User: The target is a four-helix bundle copper-binding protein from Nonomuraea glycinis: MQLREMLRTEQRPERALVAHTVRMLFDCAQACTACASACLSEERITALRKSIKNSLDCADLCEATARMLSQGGAYDVDLIRAQIRTCTEVCVRSAEECERRGRGPACVEAAHRCVESCQALLAELG

The starting design is a 75-residue minibinder: AKKFFDFDFDFDDDNDKIFDNLLDLFDGKGTFSKYNLKILIKFFETLVYLYKKDPSPDAIKYFSLYRSILRKLIS

Co-folded model of the target and the binder:
């Protein structure tokens, strides 16, 4: 094992911020899953198919991002930055859709907390 | 609350049938009946309860599984 490989980990963002962001991403994934699940209680599942898919996509993206941040070790900063930006955009769009439809204030709150944490992490990653 | 929250399944009442239907849905064999949708919703409510009590990797894994079932349902 070479010293050069160990030094790559020196560009880690603050551990507390990463842990908080991981928690917010998992909470957002759970809330988006709840949003999709709530649409199943409607008899018009065909009419809501696109909304359900959007919620599932948001949840899956949040979970994938949380897993990438949880691996430890050196990050590919460009890849992580791109992933977080994409996840942030999807969370914003999901929250806007929930507000327009009057659905789940808990989903909106989880998405907003997730966006705030992701933005703080992006600023730290430079 | 929606009407179906007032008609929650009682796992103690007919657990063998509920578990059989849930296993079929996990295997991709289940039907998209109104009864099976209620089973899925109850399963998800249980996962949320467990996650809030102990946010463990196991609970998170089951949310991912649940979403995969929903994708099949709406495909």
């Amino acid at each position: 094992m070479q010293l050069r490989e160990m030094l790559r980990t020196e560009q880690r963002p603050e551990r507390a911020l990463v842990a908080h962001t991981v928690r917010m991403l998992f909470d957002c994934a759970q809330a988006c899953t709840a949003c999709a699940s709530a649409c199943l209680s409607e008899e018009r599942i065909t009419a809501l198919r696109k909304s359900i898919k959007n919620s599932l996509d948001c949840a899956d993206l949040c979970e994938a991002t949380a897993r990438m941040l949880s691996q430890g070790g050196a990050y590919d900063v460009d890849l992580i930055r791109a992933q977080i930006r994409t996840c942030t955009e999807v969370c914003v769009r999901s929250a806007e859709e929930c507000e327009r439809r009057g659905r789940g204030p808990a989903c909106v709150e989880a998405a907003h907390r997730c966006v705030e944490s992701c933005q703080a992490l992006l600023a730290e990653l430079g | 609350a929606k009407k179906f929250f007032d008609f929650d399944f009682d796992f103690d009442d007919d657990n063998d049938k509920i578990f059989d239907n849930l296993l079929d849905l996990f295997d991709g064999k289940g039907t998209f009946s109104k009864y099976n949708l209620k089973i899925l919703i109850k399963f998800f409510e249980t996962l949320v309860y467990l996650y809030k009590k102990d946010p463990s990797p196991d609970a998170i894994k089951y949310f991912s599984l649940y979403r995969s079932i929903l994708r099949k349902l709406i495909s």

Where do they meet?

Model: Binder helices 3 and 4 lie on a helical face of the target, where Ala36, Leu40 and Leu56 offer nonpolar surface, Gln30, Thr33 and Ser37 polar groups, and Asp57, Asp60 and Glu63 negative charge. All structures and outcomes here are computed, with nothing measured by experiment. Each round mutates the template, the best binder so far, and is compared with it.

User: Would p.Ile60Ala with p.Ile74Ala disrupt binding?

Model: Yes, predicted binding suffers. In helix 4, Ala60 still touches target Phe26. Ala74 keeps the backbone hydrogen bond to target Arg49 and the contact with Ile52, but loses isoleucine's packing against Arg49 and Lys53. That may be the cost, though neither mutation is tested alone.

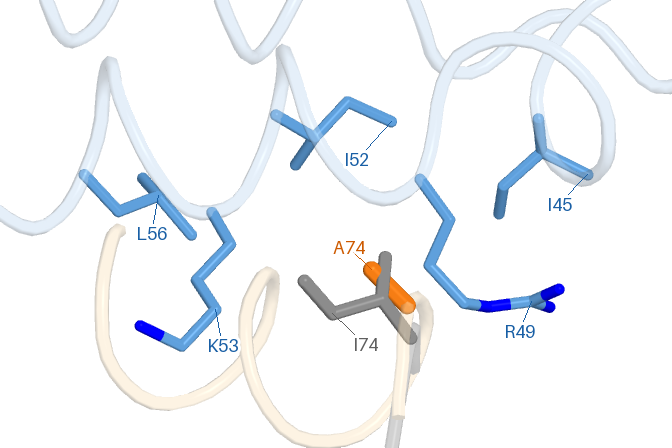
Position 74 in p.Ile74Ala by target Arg49, Ile52 and Lys53, with the old side chain gray, the new orange and target residues blue. Each close-up shows one of several predicted models, with close polar atoms joined by dashes; the text goes by what most predictions agree on, which may be fewer bonds.

User: Does p.Tyr66Phe improve recognition of the target?

Model: No, predicted recognition worsens. This helix 4 ring still rests on target Thr33 and Ser37, but without its hydroxyl it cannot hydrogen-bond to Ser37, which suggests that bond is useful.

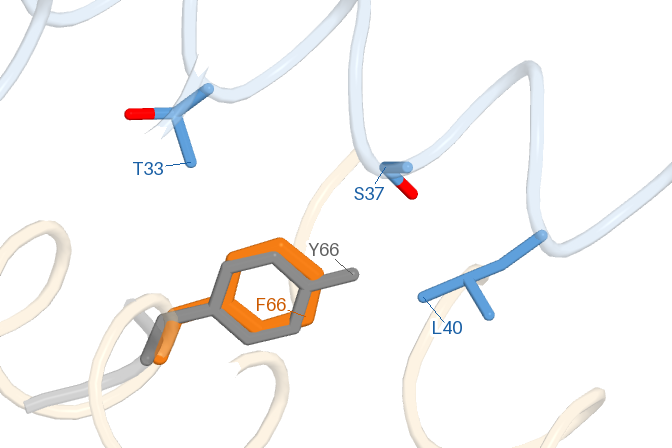
The p.Tyr66Phe mutation beside target Thr33 and Ser37.

User: Is p.Arg71Tyr predicted to strengthen or weaken binding?

Model: To strengthen it, so Tyr71 enters the template. In helix 4, arginine's salt bridges to target Asp57 and Asp60 give way to hydrogen bonds with both. Tyrosine keeps the packing and backbone bond at target Leu56 and adds a bond to Asp57's backbone. A stiffer side chain may satisfy these groups while giving up less freedom.

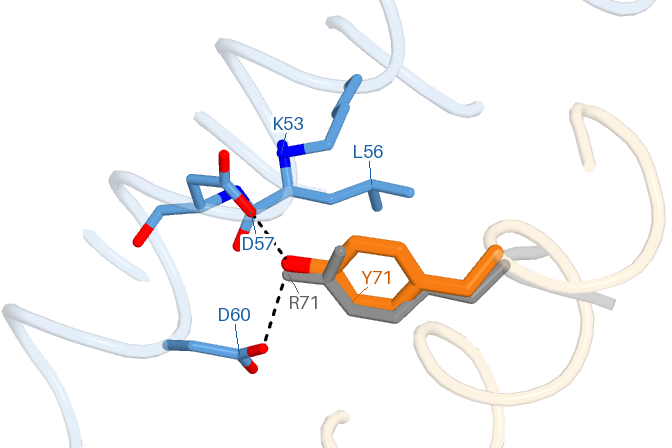
The p.Arg71Tyr mutation with target Leu56, Asp57 and Asp60.

User: Would p.Leu70Met make a stronger or a weaker candidate?

Model: Weaker, the prediction suggests. Both residues reach from helix 4 to target Ala36, Leu40 and Leu56, so the contacts leave this unexplained. Branched leucine may fit the patch more snugly than flexible methionine.

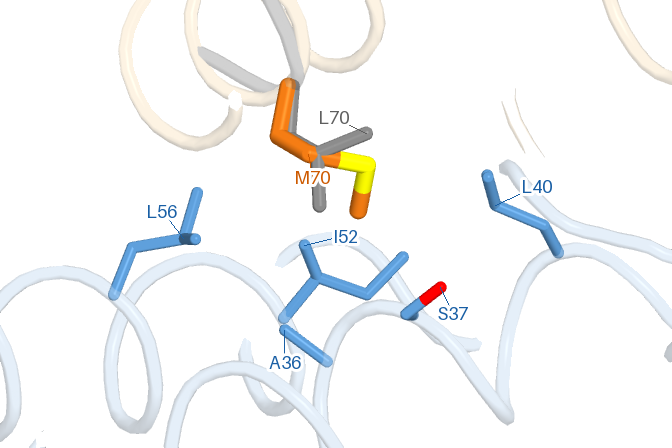
The p.Leu70Met mutation among target Ala36, Leu40 and Leu56.

User: Would p.Leu25Ala disrupt binding?

Model: Yes, binding is expected to weaken, although binder Leu37 gains contact with target Leu40. Position 25, in helix 2, has no lasting target contact either way, so leucine may instead support the binder's fold.

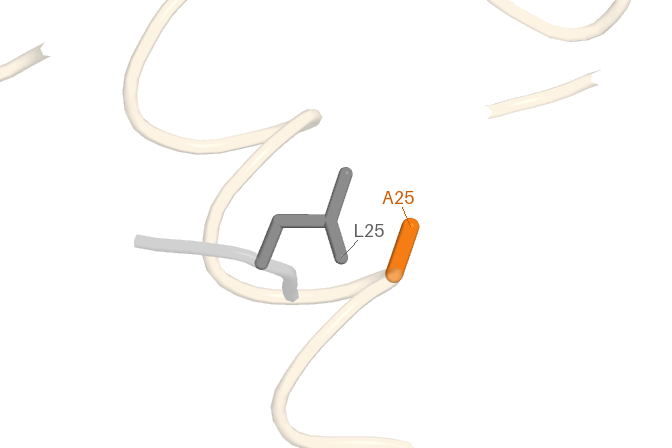
The p.Leu25Ala mutation, with the old binder laid onto the new pose and no target residue near enough to draw.

User: Does p.Ile41Pro improve recognition?

Model: No, modelled recognition declines. Isoleucine packs against target Leu40, whereas proline only grazes Ser37 and Ser41. Binder Phe44, Tyr51 and Leu73 also lose contacts, perhaps because proline, lacking a backbone NH, distorts helix 3.

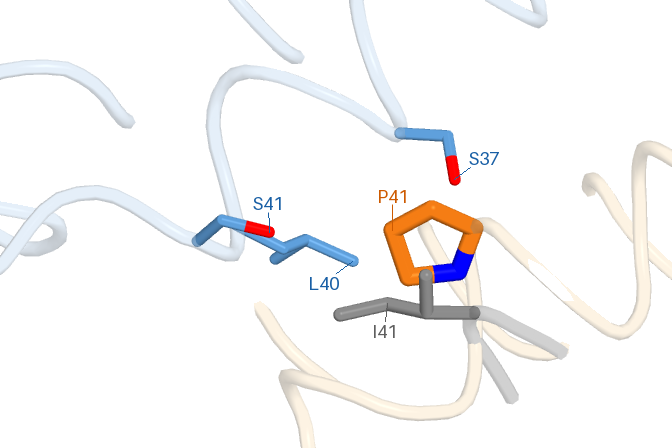
The p.Ile41Pro mutation near target Ser37, Leu40 and Ser41.

User: Is p.Phe44Leu expected to strengthen or weaken binding?

Model: To weaken it. From helix 3, phenylalanine covers target Thr33, Ala34 and Ser37, while leucine reaches only Ala34. These small target residues seem to call for a broad ring.

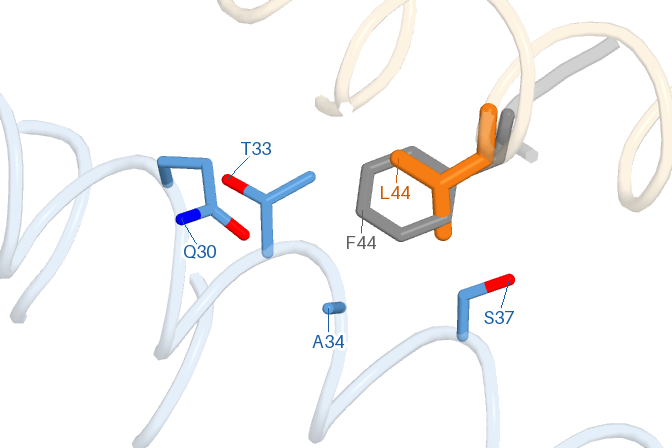
The p.Phe44Leu mutation facing target Thr33, Ala34 and Ser37.

User: Would p.Tyr66His be a stronger or a weaker candidate?

Model: Much weaker, by prediction. Histidine keeps a hydrogen bond to target Ser37 but loses the packing on Thr33 and Ser37. The bond alone apparently cannot make up for a smaller, more polar ring.

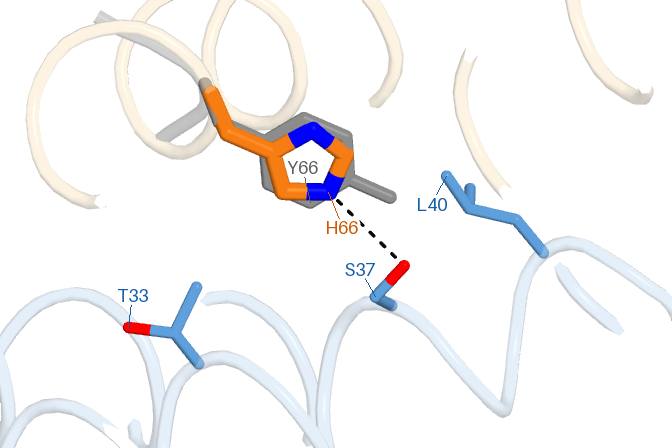
The p.Tyr66His mutation beside target Thr33 and Ser37.

User: Would p.Tyr71Trp disrupt binding?

Model: Yes, predicted binding falls sharply. Tryptophan lies against target Lys53, Leu56 and Asp57 and still bonds to Asp60, but the hydrogen bonds to Asp57 and the Leu56 backbone disappear. Extra bulk seems a poor trade for tyrosine's polar contacts.

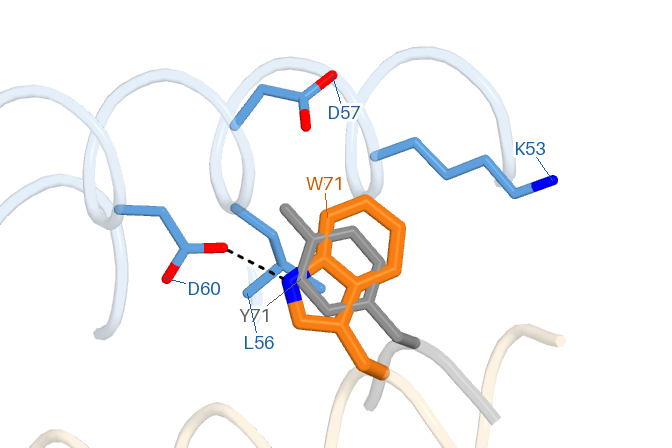
The p.Tyr71Trp mutation with target Lys53, Leu56, Asp57 and Asp60.

User: Does p.Phe63Glu improve recognition?

Model: No, computed recognition worsens. This helix 4 residue still packs on target Gln30 and now hydrogen-bonds to it, but binder Tyr51 loses its bond to target Asp27, among other shifts. A negative charge may be unwelcome on this acidic face.

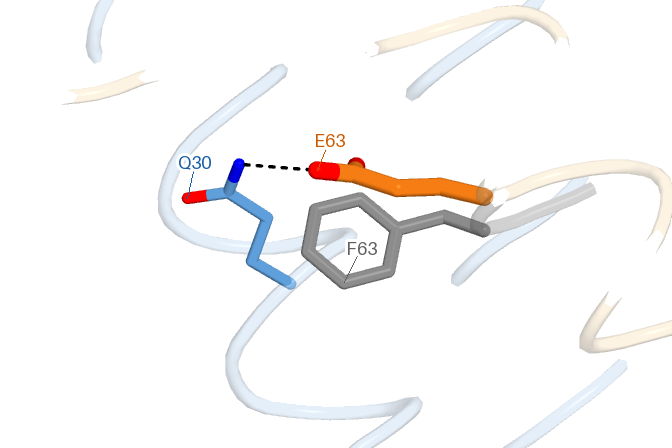
The p.Phe63Glu mutation next to target Gln30.

User: Is p.Tyr66Ala predicted to strengthen or weaken binding?

Model: To weaken it. Alanine loses both the packing and the hydrogen bond, while binder Phe63 and Leu70 pick up target Thr33 and Ser37. Histidine's larger penalty therefore goes beyond lost contacts, and may reflect a poorly accommodated polar ring.

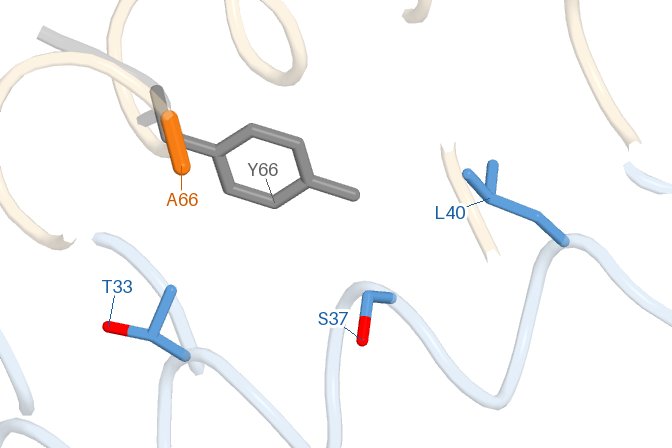
The p.Tyr66Ala mutation opposite target Thr33 and Ser37.

User: Would p.Ile39Gly with p.Leu70Met make a stronger or a weaker candidate?

Model: Weaker, as modelled. Position 39 has no stable target contact, though glycine could loosen helix 3. Met70 additionally touches target Ser37, while binder Leu73 loses target Leu40 and binder Ile74 stops packing on Arg49. Methionine already fares worse alone, so glycine's share is unclear.

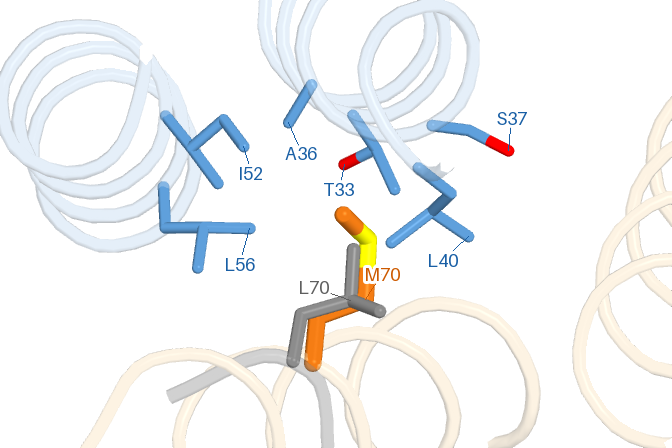
The p.Leu70Met mutation amid target Ala36, Ser37, Leu40 and Leu56.

User: Would p.Arg67His disrupt binding?

Model: Yes, severely in the prediction, which finds no reliable bound arrangement. From helix 4, arginine hydrogen-bonds to target Thr33, runs along Leu56 and Ala59, and forms salt bridges with Asp60 and Glu63. Short, mostly neutral histidine probably lacks both the reach and the charge.

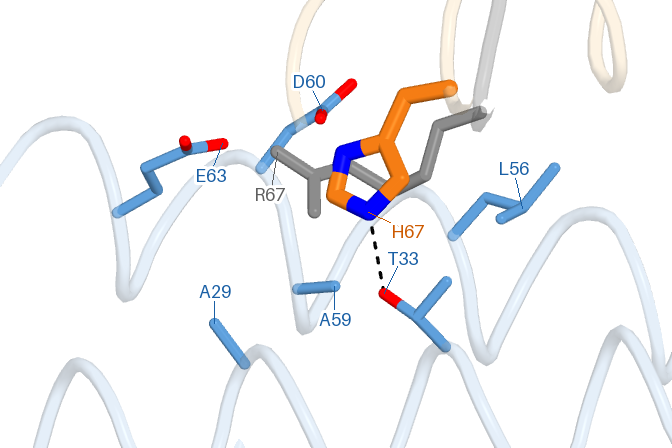
The p.Arg67His mutation near target Thr33, Asp60 and Glu63.

User: Does p.Phe43Leu improve recognition?

Model: No, recognition is predicted to worsen. Neither residue at this helix 3 position holds a target contact. Binder Leu40 gains contact with target Leu40 as binder Leu73 loses it, hinting at an indirect effect on helix packing.

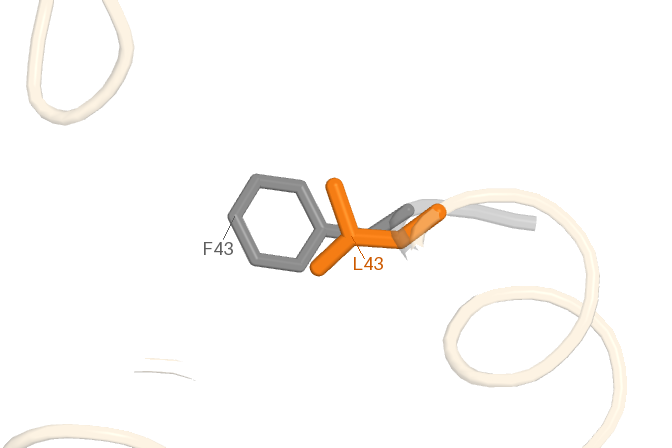
The p.Phe43Leu mutation, with no target residue close enough to draw.

User: Is p.Arg67Asn with p.Leu73Ile predicted to strengthen or weaken binding?

Model: To weaken it greatly. Asn67 hydrogen-bonds to target Thr33 and Asp60 but lacks arginine's salt bridges and packing. Ile73, also in helix 4, only brushes target Leu40, which leucine packs against. The histidine result makes arginine's loss the likelier cause, without separating the two.

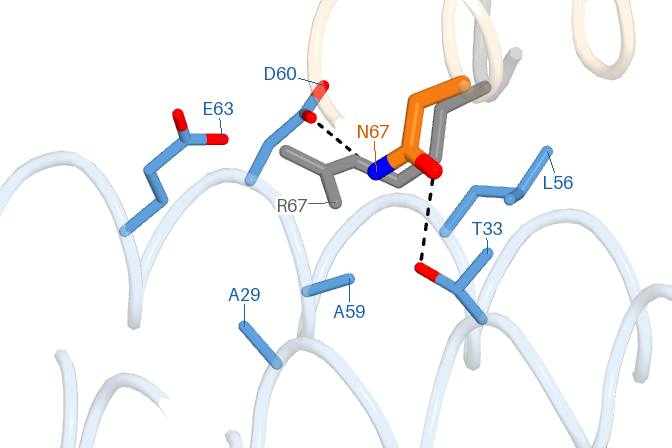
The p.Arg67Asn mutation near target Thr33, Asp60 and Glu63.

User: Would p.Asp27Asn with p.Phe63Leu make a stronger or a weaker candidate?

Model: Stronger, by prediction, and both join Tyr71 in the template. Leu63 packs on target Gln30 as phenylalanine does, and binder Tyr51 gains a hydrogen bond to the backbone of target Phe26. Binder position 27, in helix 2, stays off the interface but sheds a negative charge. Better fit or less repulsion could explain the gain, and neither mutation can be credited alone.

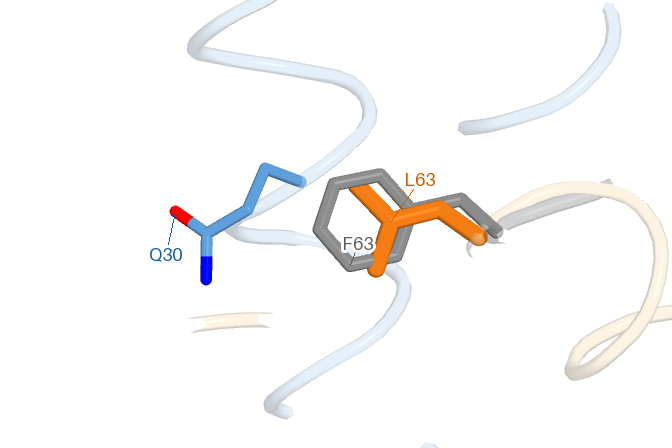
The p.Phe63Leu mutation next to target Gln30.

User: Would p.Leu70Met disrupt binding in this template?

Model: Yes, the predicted loss is large. Methionine keeps leucine's partners and adds target Ser37, but binder Ile74 stops packing on target Arg49. The longer side chain may unsettle this end of helix 4.

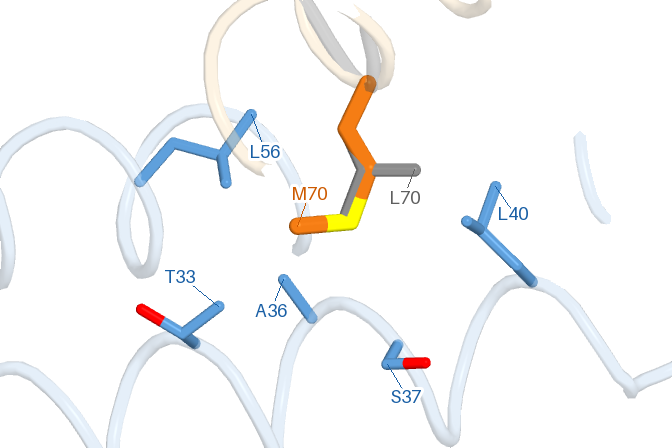
The p.Leu70Met mutation by target Ala36, Ser37, Leu40 and Leu56.

User: Does p.Leu37Ile improve recognition?

Model: No, predicted recognition is about the same, and the template keeps leucine. In helix 3, leucine skims target Leu40 and Ile45, while isoleucine packs on Leu40. This peripheral position seems to accept either.

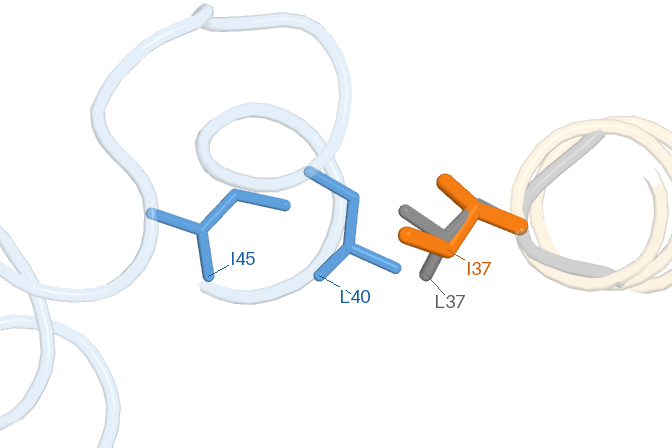
The p.Leu37Ile mutation near target Leu40 and Ile45.

User: Is p.Asp13Val with p.Leu70Met predicted to strengthen or weaken binding?

Model: To weaken it markedly. Position 13 lies in a loop, with no lasting target contact before or after. Met70 again adds target Ser37, and binder Ile41 shifts from target Leu40 to Ser41. Methionine alone carries a large penalty in this template, so valine need not be responsible.

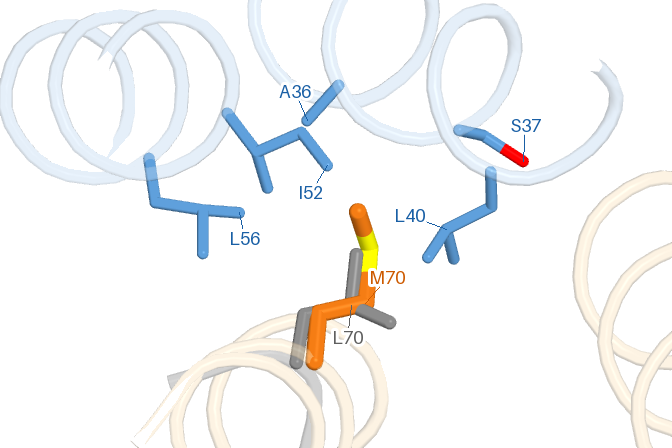
The p.Leu70Met mutation facing target Ala36, Ser37, Leu40 and Leu56.

User: Which design is best overall?

Model: The one carrying p.Asp27Asn, p.Phe63Leu and p.Arg71Tyr, which is predicted to bind far better than the starting design, with a confidently modelled interface.

Its sequence is: AKKFFDFDFDFDDDNDKIFDNLLDLFNGKGTFSKYNLKILIKFFETLVYLYKKDPSPDAIKYLSLYRSILYKLIS

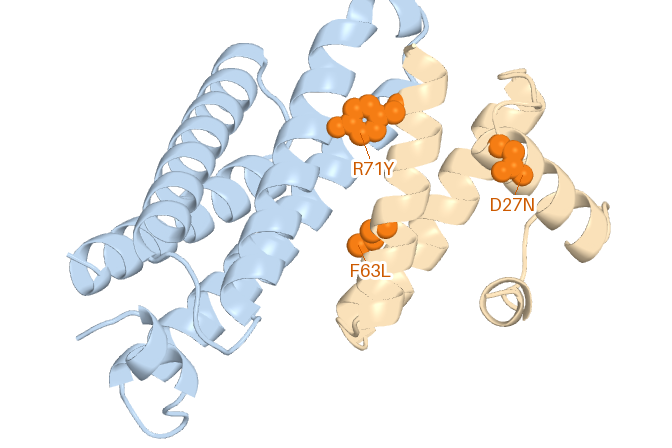
The whole final complex, with the target pale blue, the binder pale orange and side chains that differ from the start as orange spheres.

User: What does this target want from a binder?

Model: The predictions favor an interface centered on binder helix 4. Position 67 wants arginine, long and positive, to reach target Asp60 and Glu63. Position 71 does best with tyrosine, hydrogen-bonding around target Asp57 and Asp60. Tyr66 supplies both a ring and a hydroxyl at target Thr33 and Ser37, and Leu70 suits the nonpolar patch of target Ala36, Leu40 and Leu56.

Around these, they favor binder Phe44 over target Ala34, binder Ile41 against target Leu40 and, less certainly, a sizeable hydrophobic residue at 74. Binder Tyr51 bonds to target Phe26 and Asp27, though it is never varied. Nonpolar Leu63 beside target Gln30 is favored together with neutral binder Asn27.

They argue against shortening Arg67, replacing Tyr66, or placing methionine at 70, tryptophan at 71, glutamate at 63 or proline at 41. They also discourage trimming binder Leu25 or Phe43, which appear to matter even without touching the target.